# A nanobody against RNA polymerase subunit omega

The target is DNA-directed RNA polymerase subunit omega from Lentisphaerota.

Target sequence: MNAKFLEKARKVIPDPRKLVIIASRRAKHLTRGARPMVRTTDDNPLNVALLEIGEGLITFEEPKETKESKESKK

Starting nanobody, numbered sequentially along its chain: QVKLEESGGGLVQAGGSLRLSCAASERTDSIKAMAWFRQAPGAEREFVAVILWSSGRTYYADSVKGRFTISRDNAKVTVYLQMNNLKREDTAVYFCAVEESSVIVRGPDTYDYWGQGTQVTVSS

The two are predicted to dock like this:
């Protein structure tokens, strides 16, 4: 995990559990062929995702509805 | 499957306004966001605006902030793009897109459904 990218991403998404979930989901996009929105020599999809988050290119919409809050407790 | 129909494009003079609409022709429970992208001739498709469906939060590309407004009608599953103070560089085909994932990306590669596009041309 790239420490510089992580630190920048934490400024955008301070909750570490939420940050890991979002970064993991974006990394899966990248692994499945989605094009990175940033330039980097880092090949690790998780590090690329962290850089994208730090650049403000990714937003998370949690459902406000009922059942999601129970499962989000982790 | 969601089918998207854009409308409202056309030819307009610089400084003018247009309002684009995009309606989902079939209802879906899974919409997390609807977005507008645009593509000028010879360019890559670029992010314009997105509205998060549950919260109503909006985000804009820097190039359109203050001039464009995205809004929605939940009952009709319709998104709108009000474009004011149009400039020559706004000329493009405008595409509506739907995101069904809770991770909303300001690039085109992850959106689940796309409309056919509507041409906006800004003259002189």

All structures and binding outcomes here come from computed predictions, and none has been measured.

## Trial 1: Asn at 102

With asparagine in place of Ser102, in the nanobody's CDR3, the design ranks about level with the starting sequence. Both side chains are small and polar, and neither design has a dependable modelled position on the target. The starting nanobody remains the reference, the best design so far and the parent of the next variant.

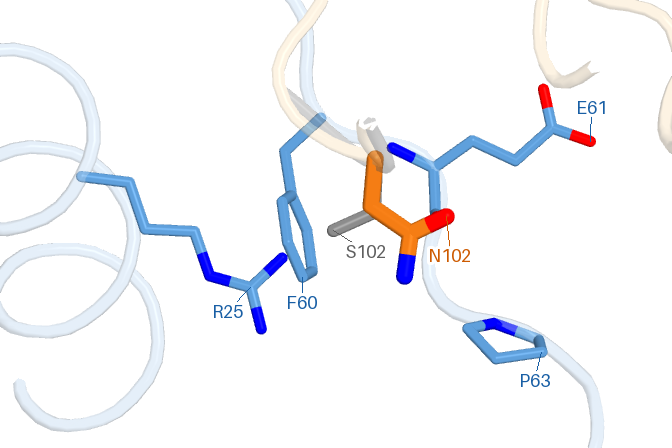
Asparagine in place of Ser102 near target Arg25, Phe60 and Glu61, with the old side chain gray, the new one orange and target residues blue. Here and below, any dashes link polar atoms that lie close in one sampled model; a bond that most other predictions lack is treated as absent in the text.

## Trial 2: Tyr at 102, Asp at 103

Tyrosine in place of Ser102, together with aspartate in place of Val103, is predicted to bind more weakly. The pair adds an aromatic ring to CDR3 and turns a hydrophobic position acidic. With no reliable placement before or after, contacts cannot explain the decline, and the pair is dropped.

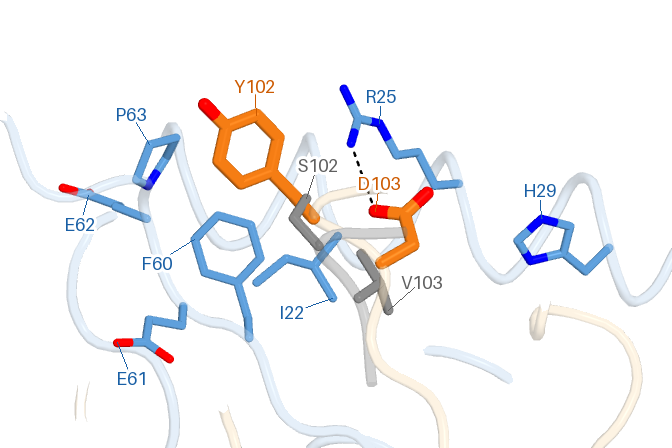
Tyrosine at 102 and aspartate at 103, with target Ile22, Arg25, Phe60 and Glu61.

## Trial 3: Ile at 52, Arg at 59

In CDR2, isoleucine in place of Leu52 and arginine in place of Tyr59 give a poorer predicted binder. One mutation moves a branch closer to the backbone, and the other trades a ring for a flexible cation. The complex is too uncertain to implicate either, and neither is kept.

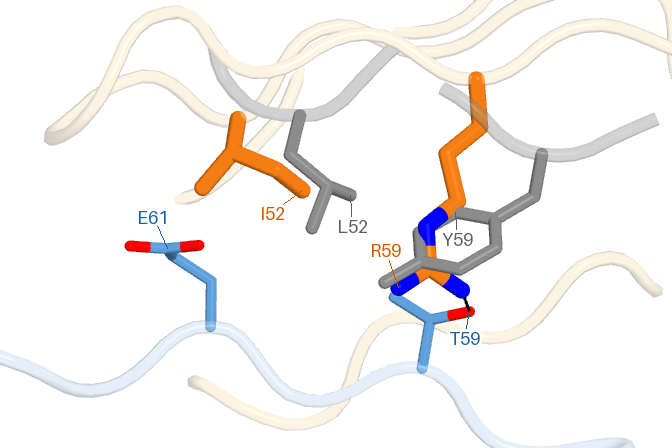
Isoleucine at 52 and arginine at 59, with target Thr59 and Glu61.

## Trial 4: Thr at 104, Gln at 109

Threonine in place of Ile104 and glutamine in place of Asp109 are together expected to hurt. CDR3 gives up both hydrophobic surface and a negative charge, and its position on the target stays unresolved. The reference stands.

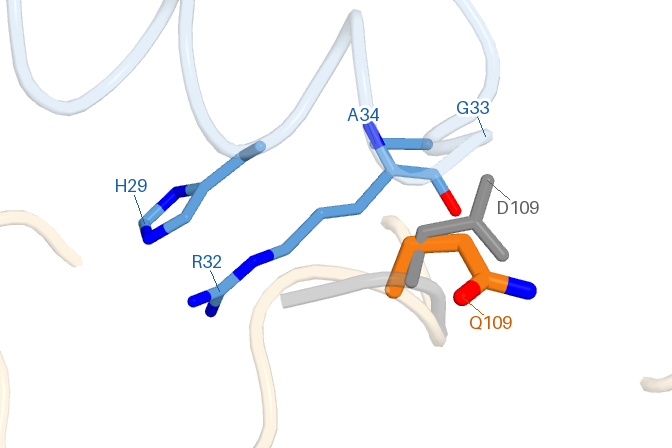
Glutamine at 109 near target His29, Arg32 and Ala34, with the old binder superposed on the new pose.

## Trial 5: Asn at 102, Leu at 104

Combining asparagine in place of Ser102 with leucine in place of Ile104 ranks worse, and the variant is discarded. Asn102 alone made little difference, so suspicion falls on the leucine, although no trustworthy contacts are available to confirm it.

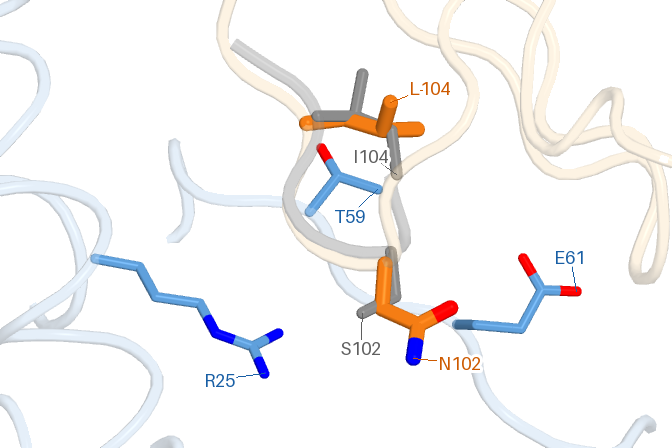
Asparagine at 102 and leucine at 104 near target Arg25, Thr59 and Glu61, with the old binder superposed on the new pose.

## Trial 6: Ile at 105

Isoleucine in place of Val105 makes the nanobody less likely to bind, by the model. This CDR3 mutation adds just one carbon and preserves the branching. An unsettled pose leaves the cause unknown, and valine stays.

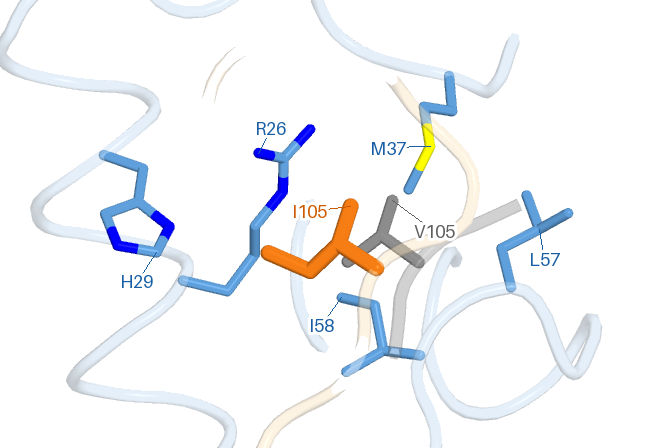
Isoleucine at 105, with target Arg26, Met37 and Ile58.

## Trial 7: Lys at 106, Ser at 110

Lysine in place of Arg106, paired with serine in place of Thr110, is predicted to weaken binding. Both CDR3 mutations are conservative, retaining a positive charge and a hydroxyl respectively. There is again no credible interface to interpret, and both are set aside.

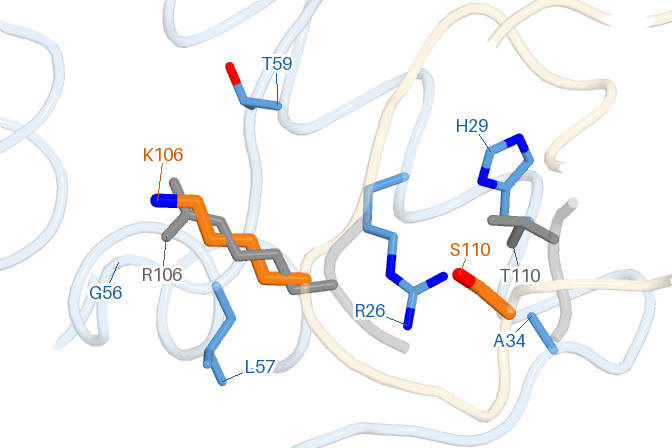
Lysine at 106 and serine at 110, with target His29, Ala34, Leu57 and Thr59.

## Trial 8: Gly at 55, Ser at 105

A variant with glycine in place of Ser55 and serine in place of Val105 ranks below the reference. CDR2 loses a hydroxyl and gains flexibility, while CDR3 loses a nonpolar side chain. Either could matter, but the uncertain pose cannot say which. Neither goes forward.

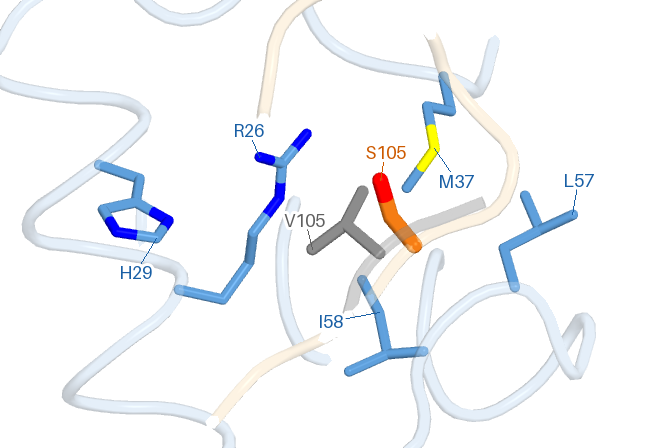
Serine at 105, with target Arg26, Met37 and Ile58.

## Trial 9: Thr at 104

On its own, threonine in place of Ile104 yields a poorer predicted binder. This mutation may therefore account for some of the decline in trial 4. Since leucine also appeared in a weaker design, both the shape and the hydrophobicity of isoleucine may count, an inference made without a firm pose. Ile104 is retained.

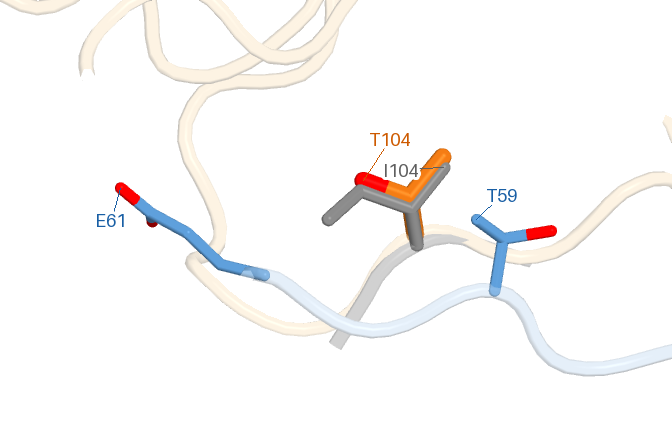
Threonine at 104, with target Thr59 and Glu61.

## Trial 10: Asp at 101, Phe at 106

With aspartate in place of Ser101 and phenylalanine in place of Arg106, the nanobody is predicted to bind far more tightly. The model now places it on the target with confidence. Asp101 forms a salt bridge with Arg25 on a target helix. Phe106 lies against target Gly56, Leu57 and Thr59, and its backbone hydrogen-bonds to that of Leu57.

The two CDR3 mutations make the loop more negative, which plausibly suits a helix bearing Arg25 and Arg26, and the ring offers a nonpolar face to the target's leucine. Because they arrive together, the credit is shared. This design becomes the reference.

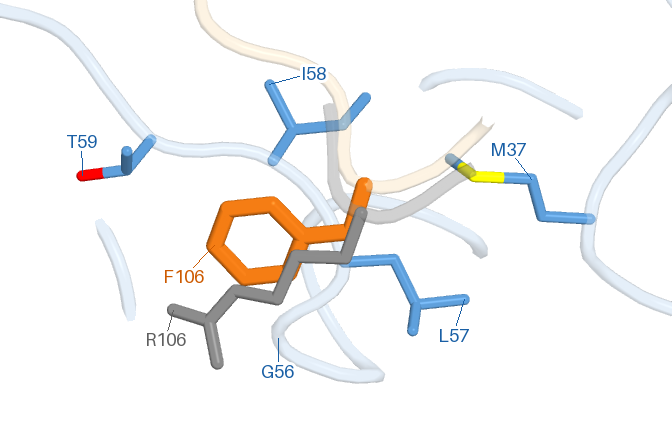
Phenylalanine at 106, with target Gly56, Leu57 and Thr59.

## Trial 11: Trp at 111

Tryptophan in place of Tyr111 is expected to help. Neither ring keeps a steady contact with the target, and the gains appear elsewhere: nanobody Trp53 makes a backbone hydrogen bond to target Glu61, and nanobody Val105 packs against target Ile58. The larger ring may support the conformation of CDR3, though the contacts do not establish this. Trp111 joins Asp101 and Phe106 in the reference.

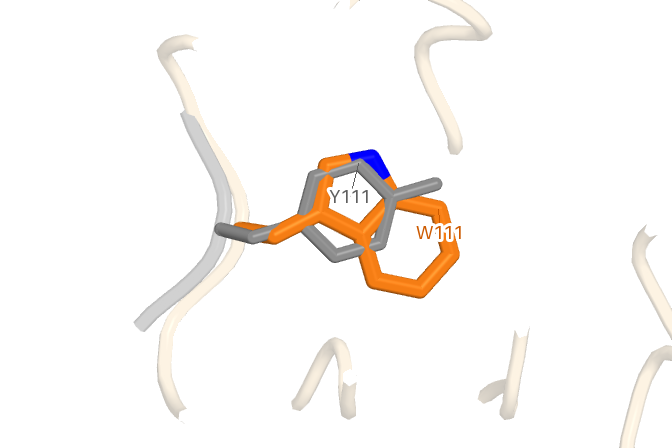
Tryptophan at 111, with no target residue near enough to be drawn.

## Trial 12: Trp at 103, Lys at 104

Tryptophan in place of Val103 and lysine in place of Ile104 make the design far less likely to bind, by the model. In the reference, Val103 nestles among target Ile22, Arg25 and Phe60, while Ile104 rests on target Thr59 and pairs with its backbone. The variant loses any well-defined pose.

An indole may be too large for the valine's site, and lysine brings a charge to a packing position while giving up the β-branching that favors an extended backbone. The two effects cannot be separated, and both mutations are rejected.

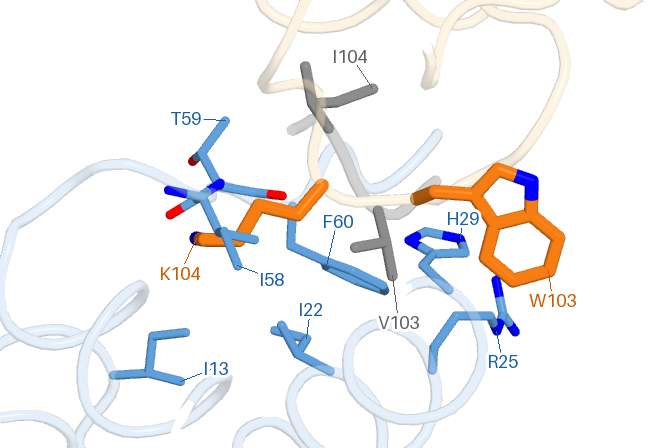
Tryptophan at 103 and lysine at 104 near target Ile22, Arg25, Thr59 and Phe60, with the variant superposed on the earlier design's pose.

## Trial 13: Arg at 55

Arginine in place of Ser55 leaves predicted binding essentially unchanged. The serine hydrogen-bonds to target Glu61 through both backbone and side chain, whereas the arginine only grazes target Glu62 and Pro63. Nanobody Trp53 also loses its bond to Glu61, and Ser54 its packing there. However, Ser54 gains a hydrogen bond to that glutamate and nanobody Ile104 now packs against it, which may compensate. Ser55 stays.

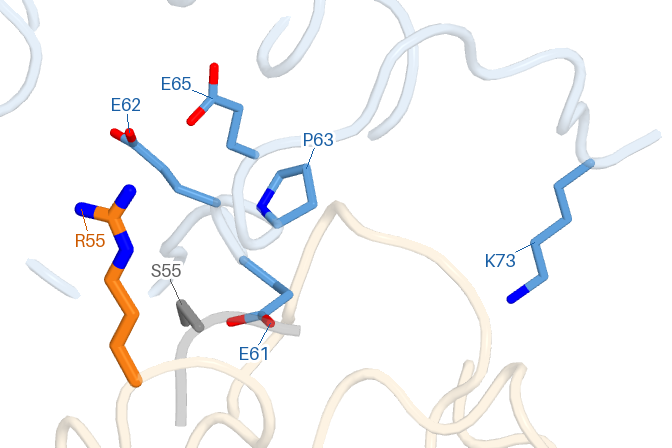
Arginine at 55, with target Glu61, Glu62 and Pro63.

## Trial 14: Asn at 101, Tyr at 106

Asparagine in place of Asp101, along with tyrosine in place of Phe106, ranks far worse. The salt bridge to target Arg25 gives way to a neutral hydrogen bond and packing. Tyr106 keeps the phenylalanine's contacts with target Leu57 and Thr59, including the backbone bond. In CDR2, Trp53 and Tyr59 lose their hydrogen bonds to target Glu61 and Thr59, respectively.

The missing charge is a plausible cause, but a cost from the added hydroxyl cannot be excluded. The reference is unchanged.

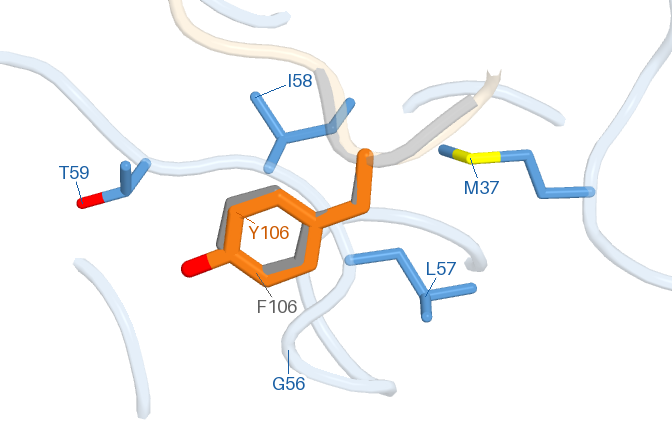
Tyrosine at 106, with target Met37, Leu57 and Thr59.

## Trial 15: His at 107

Histidine in place of Gly107 produces a much poorer predicted binder. Glycine only brushes target Met37, whereas histidine packs against it, and nanobody Lys32 gains a contact with target Pro63. Meanwhile, nanobody Ser102 and Val103 both lose their packing on target Phe60, and Trp53 loses its bond to target Glu61.

A side chain here probably displaces CDR3 or restricts a bend that glycine allows, so a local gain comes at the expense of the wider fit. Glycine is kept.

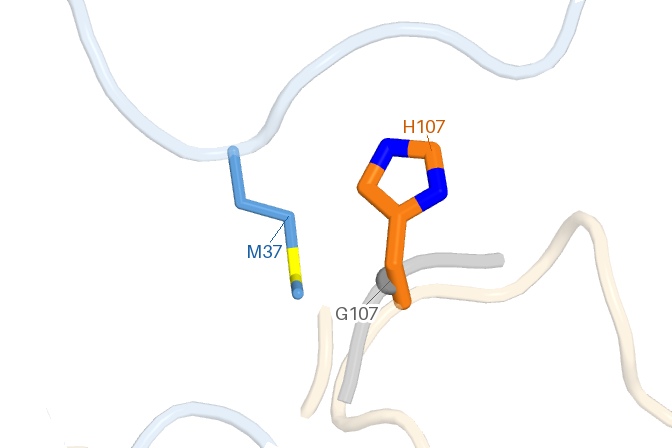
Histidine at 107, with target Met37.

## Trial 16: Glu at 101

With glutamate in place of Asp101, the design ranks about the same. The longer side chain gives up the salt bridge to target Arg25 and makes only glancing contact with target His29. Nanobody Val105 also loses its packing on target Ile58.

That particular salt bridge thus appears dispensable. Read alongside trial 14, the result suggests that a negative charge near the basic helix may matter more than an exact pairing. Asp101 remains in the reference.

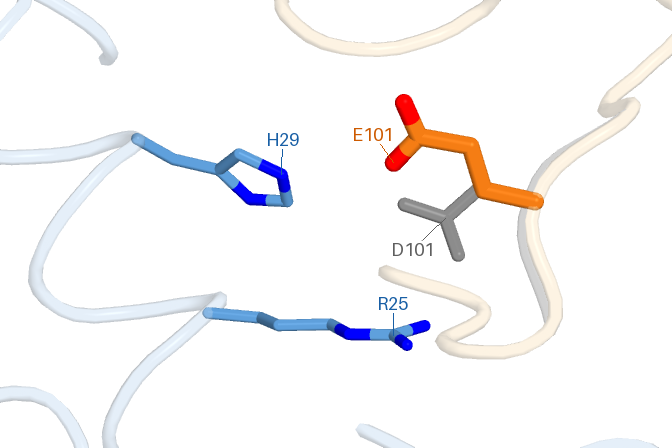
Glutamate at 101, with target Arg25 and His29.

## Trial 17: Ala at 105, Glu at 106

Alanine in place of Val105 and glutamate in place of Phe106 are predicted to bind far more weakly. In the reference, the valine packs against target Arg26, Met37 and Ile58, and the phenylalanine against target Leu57 and Thr59. The variant can no longer be placed reliably.

Shrinking one side chain and charging the other probably strips away too much nonpolar contact, although their shares are unknown. Extra negative charge evidently does not suit every part of CDR3. The pair is dropped.

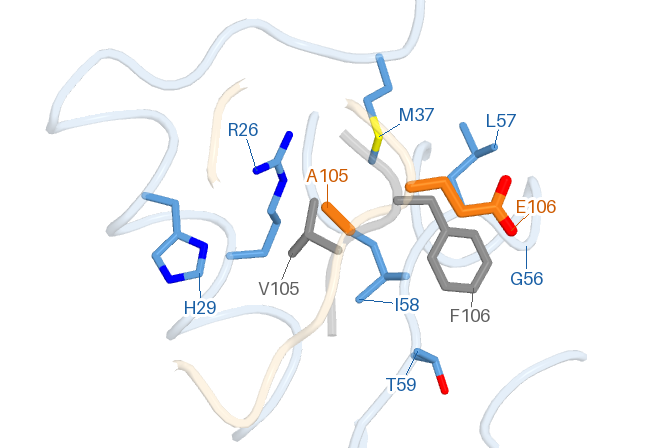
Alanine at 105 and glutamate at 106, with target Arg26, Met37, Leu57, Ile58 and Thr59.

## Trial 18: Leu at 102

Leucine in place of Ser102 is expected neither to help nor to hurt. Both residues pack on target Phe60 and share a backbone hydrogen bond with target Glu61, and leucine adds packing on target Glu61 and Pro63. The position seems to work mainly through its backbone, which would fit the similar indifference to asparagine. Serine stays.

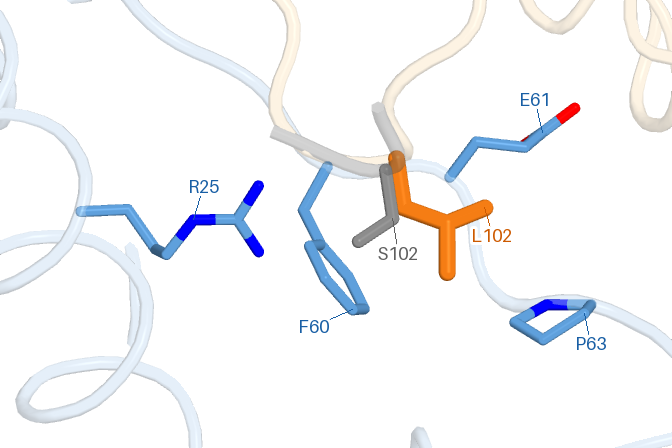
Leucine at 102, with target Phe60, Glu61 and Pro63.

## The resulting design

The best design is that of trial 11, carrying Asp101, Phe106 and Trp111. It ranks far better than the starting nanobody and has a confidently predicted interface.

Its sequence: QVKLEESGGGLVQAGGSLRLSCAASERTDSIKAMAWFRQAPGAEREFVAVILWSSGRTYYADSVKGRFTISRDNAKVTVYLQMNNLKREDTAVYFCAVEEDSVIVFGPDTWDYWGQGTQVTVSS

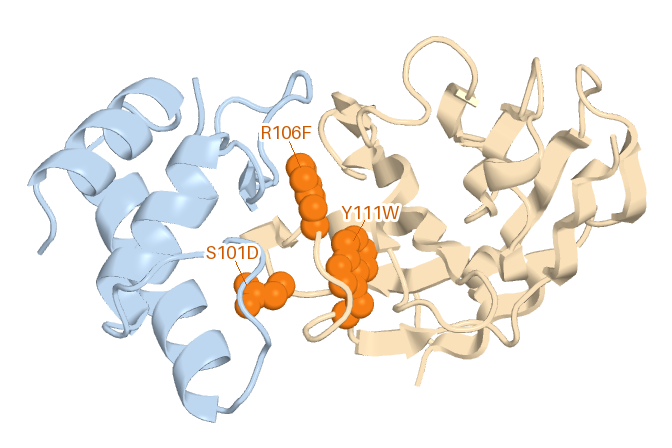
The whole complex, with the target pale blue, the nanobody pale orange and the side chains that differ from the start as orange spheres.

## What the target wants from a binder

The predictions favor an extended CDR3 running alongside the target's strand, with the backbones of nanobody residues 102, 104 and 106 bonded to target Glu61, Thr59 and Leu57. Compact, branched hydrophobic side chains suit the middle: Val103 against target Ile22, Arg25 and Phe60, Ile104 on target Thr59, and Val105 against target Arg26, Met37 and Ile58. The favored design follows these with phenylalanine at 106, glycine at 107 and, away from the target, tryptophan at 111.

Acidic residues meet the target's arginines. Nanobody position 101, near Arg25, accepts aspartate or glutamate, while Asp109 and framework Glu44 form salt bridges with target Arg35, and nanobody Thr110 rests on target His29. In CDR2, residues 53 to 55 hydrogen-bond to target Glu61, and Leu52 and Tyr59 pack on target Thr59.

Nanobody positions 55 and 102 tolerate some variation, though their new contacts bring no predicted gain. The model disfavors bulk at 107 and even the modest changes of threonine at 104 or isoleucine at 105. On the evidence of paired mutations, it also argues against putting charges into the hydrophobic stretch from 103 to 106, or neutralizing 101 while adding a hydroxyl at 106.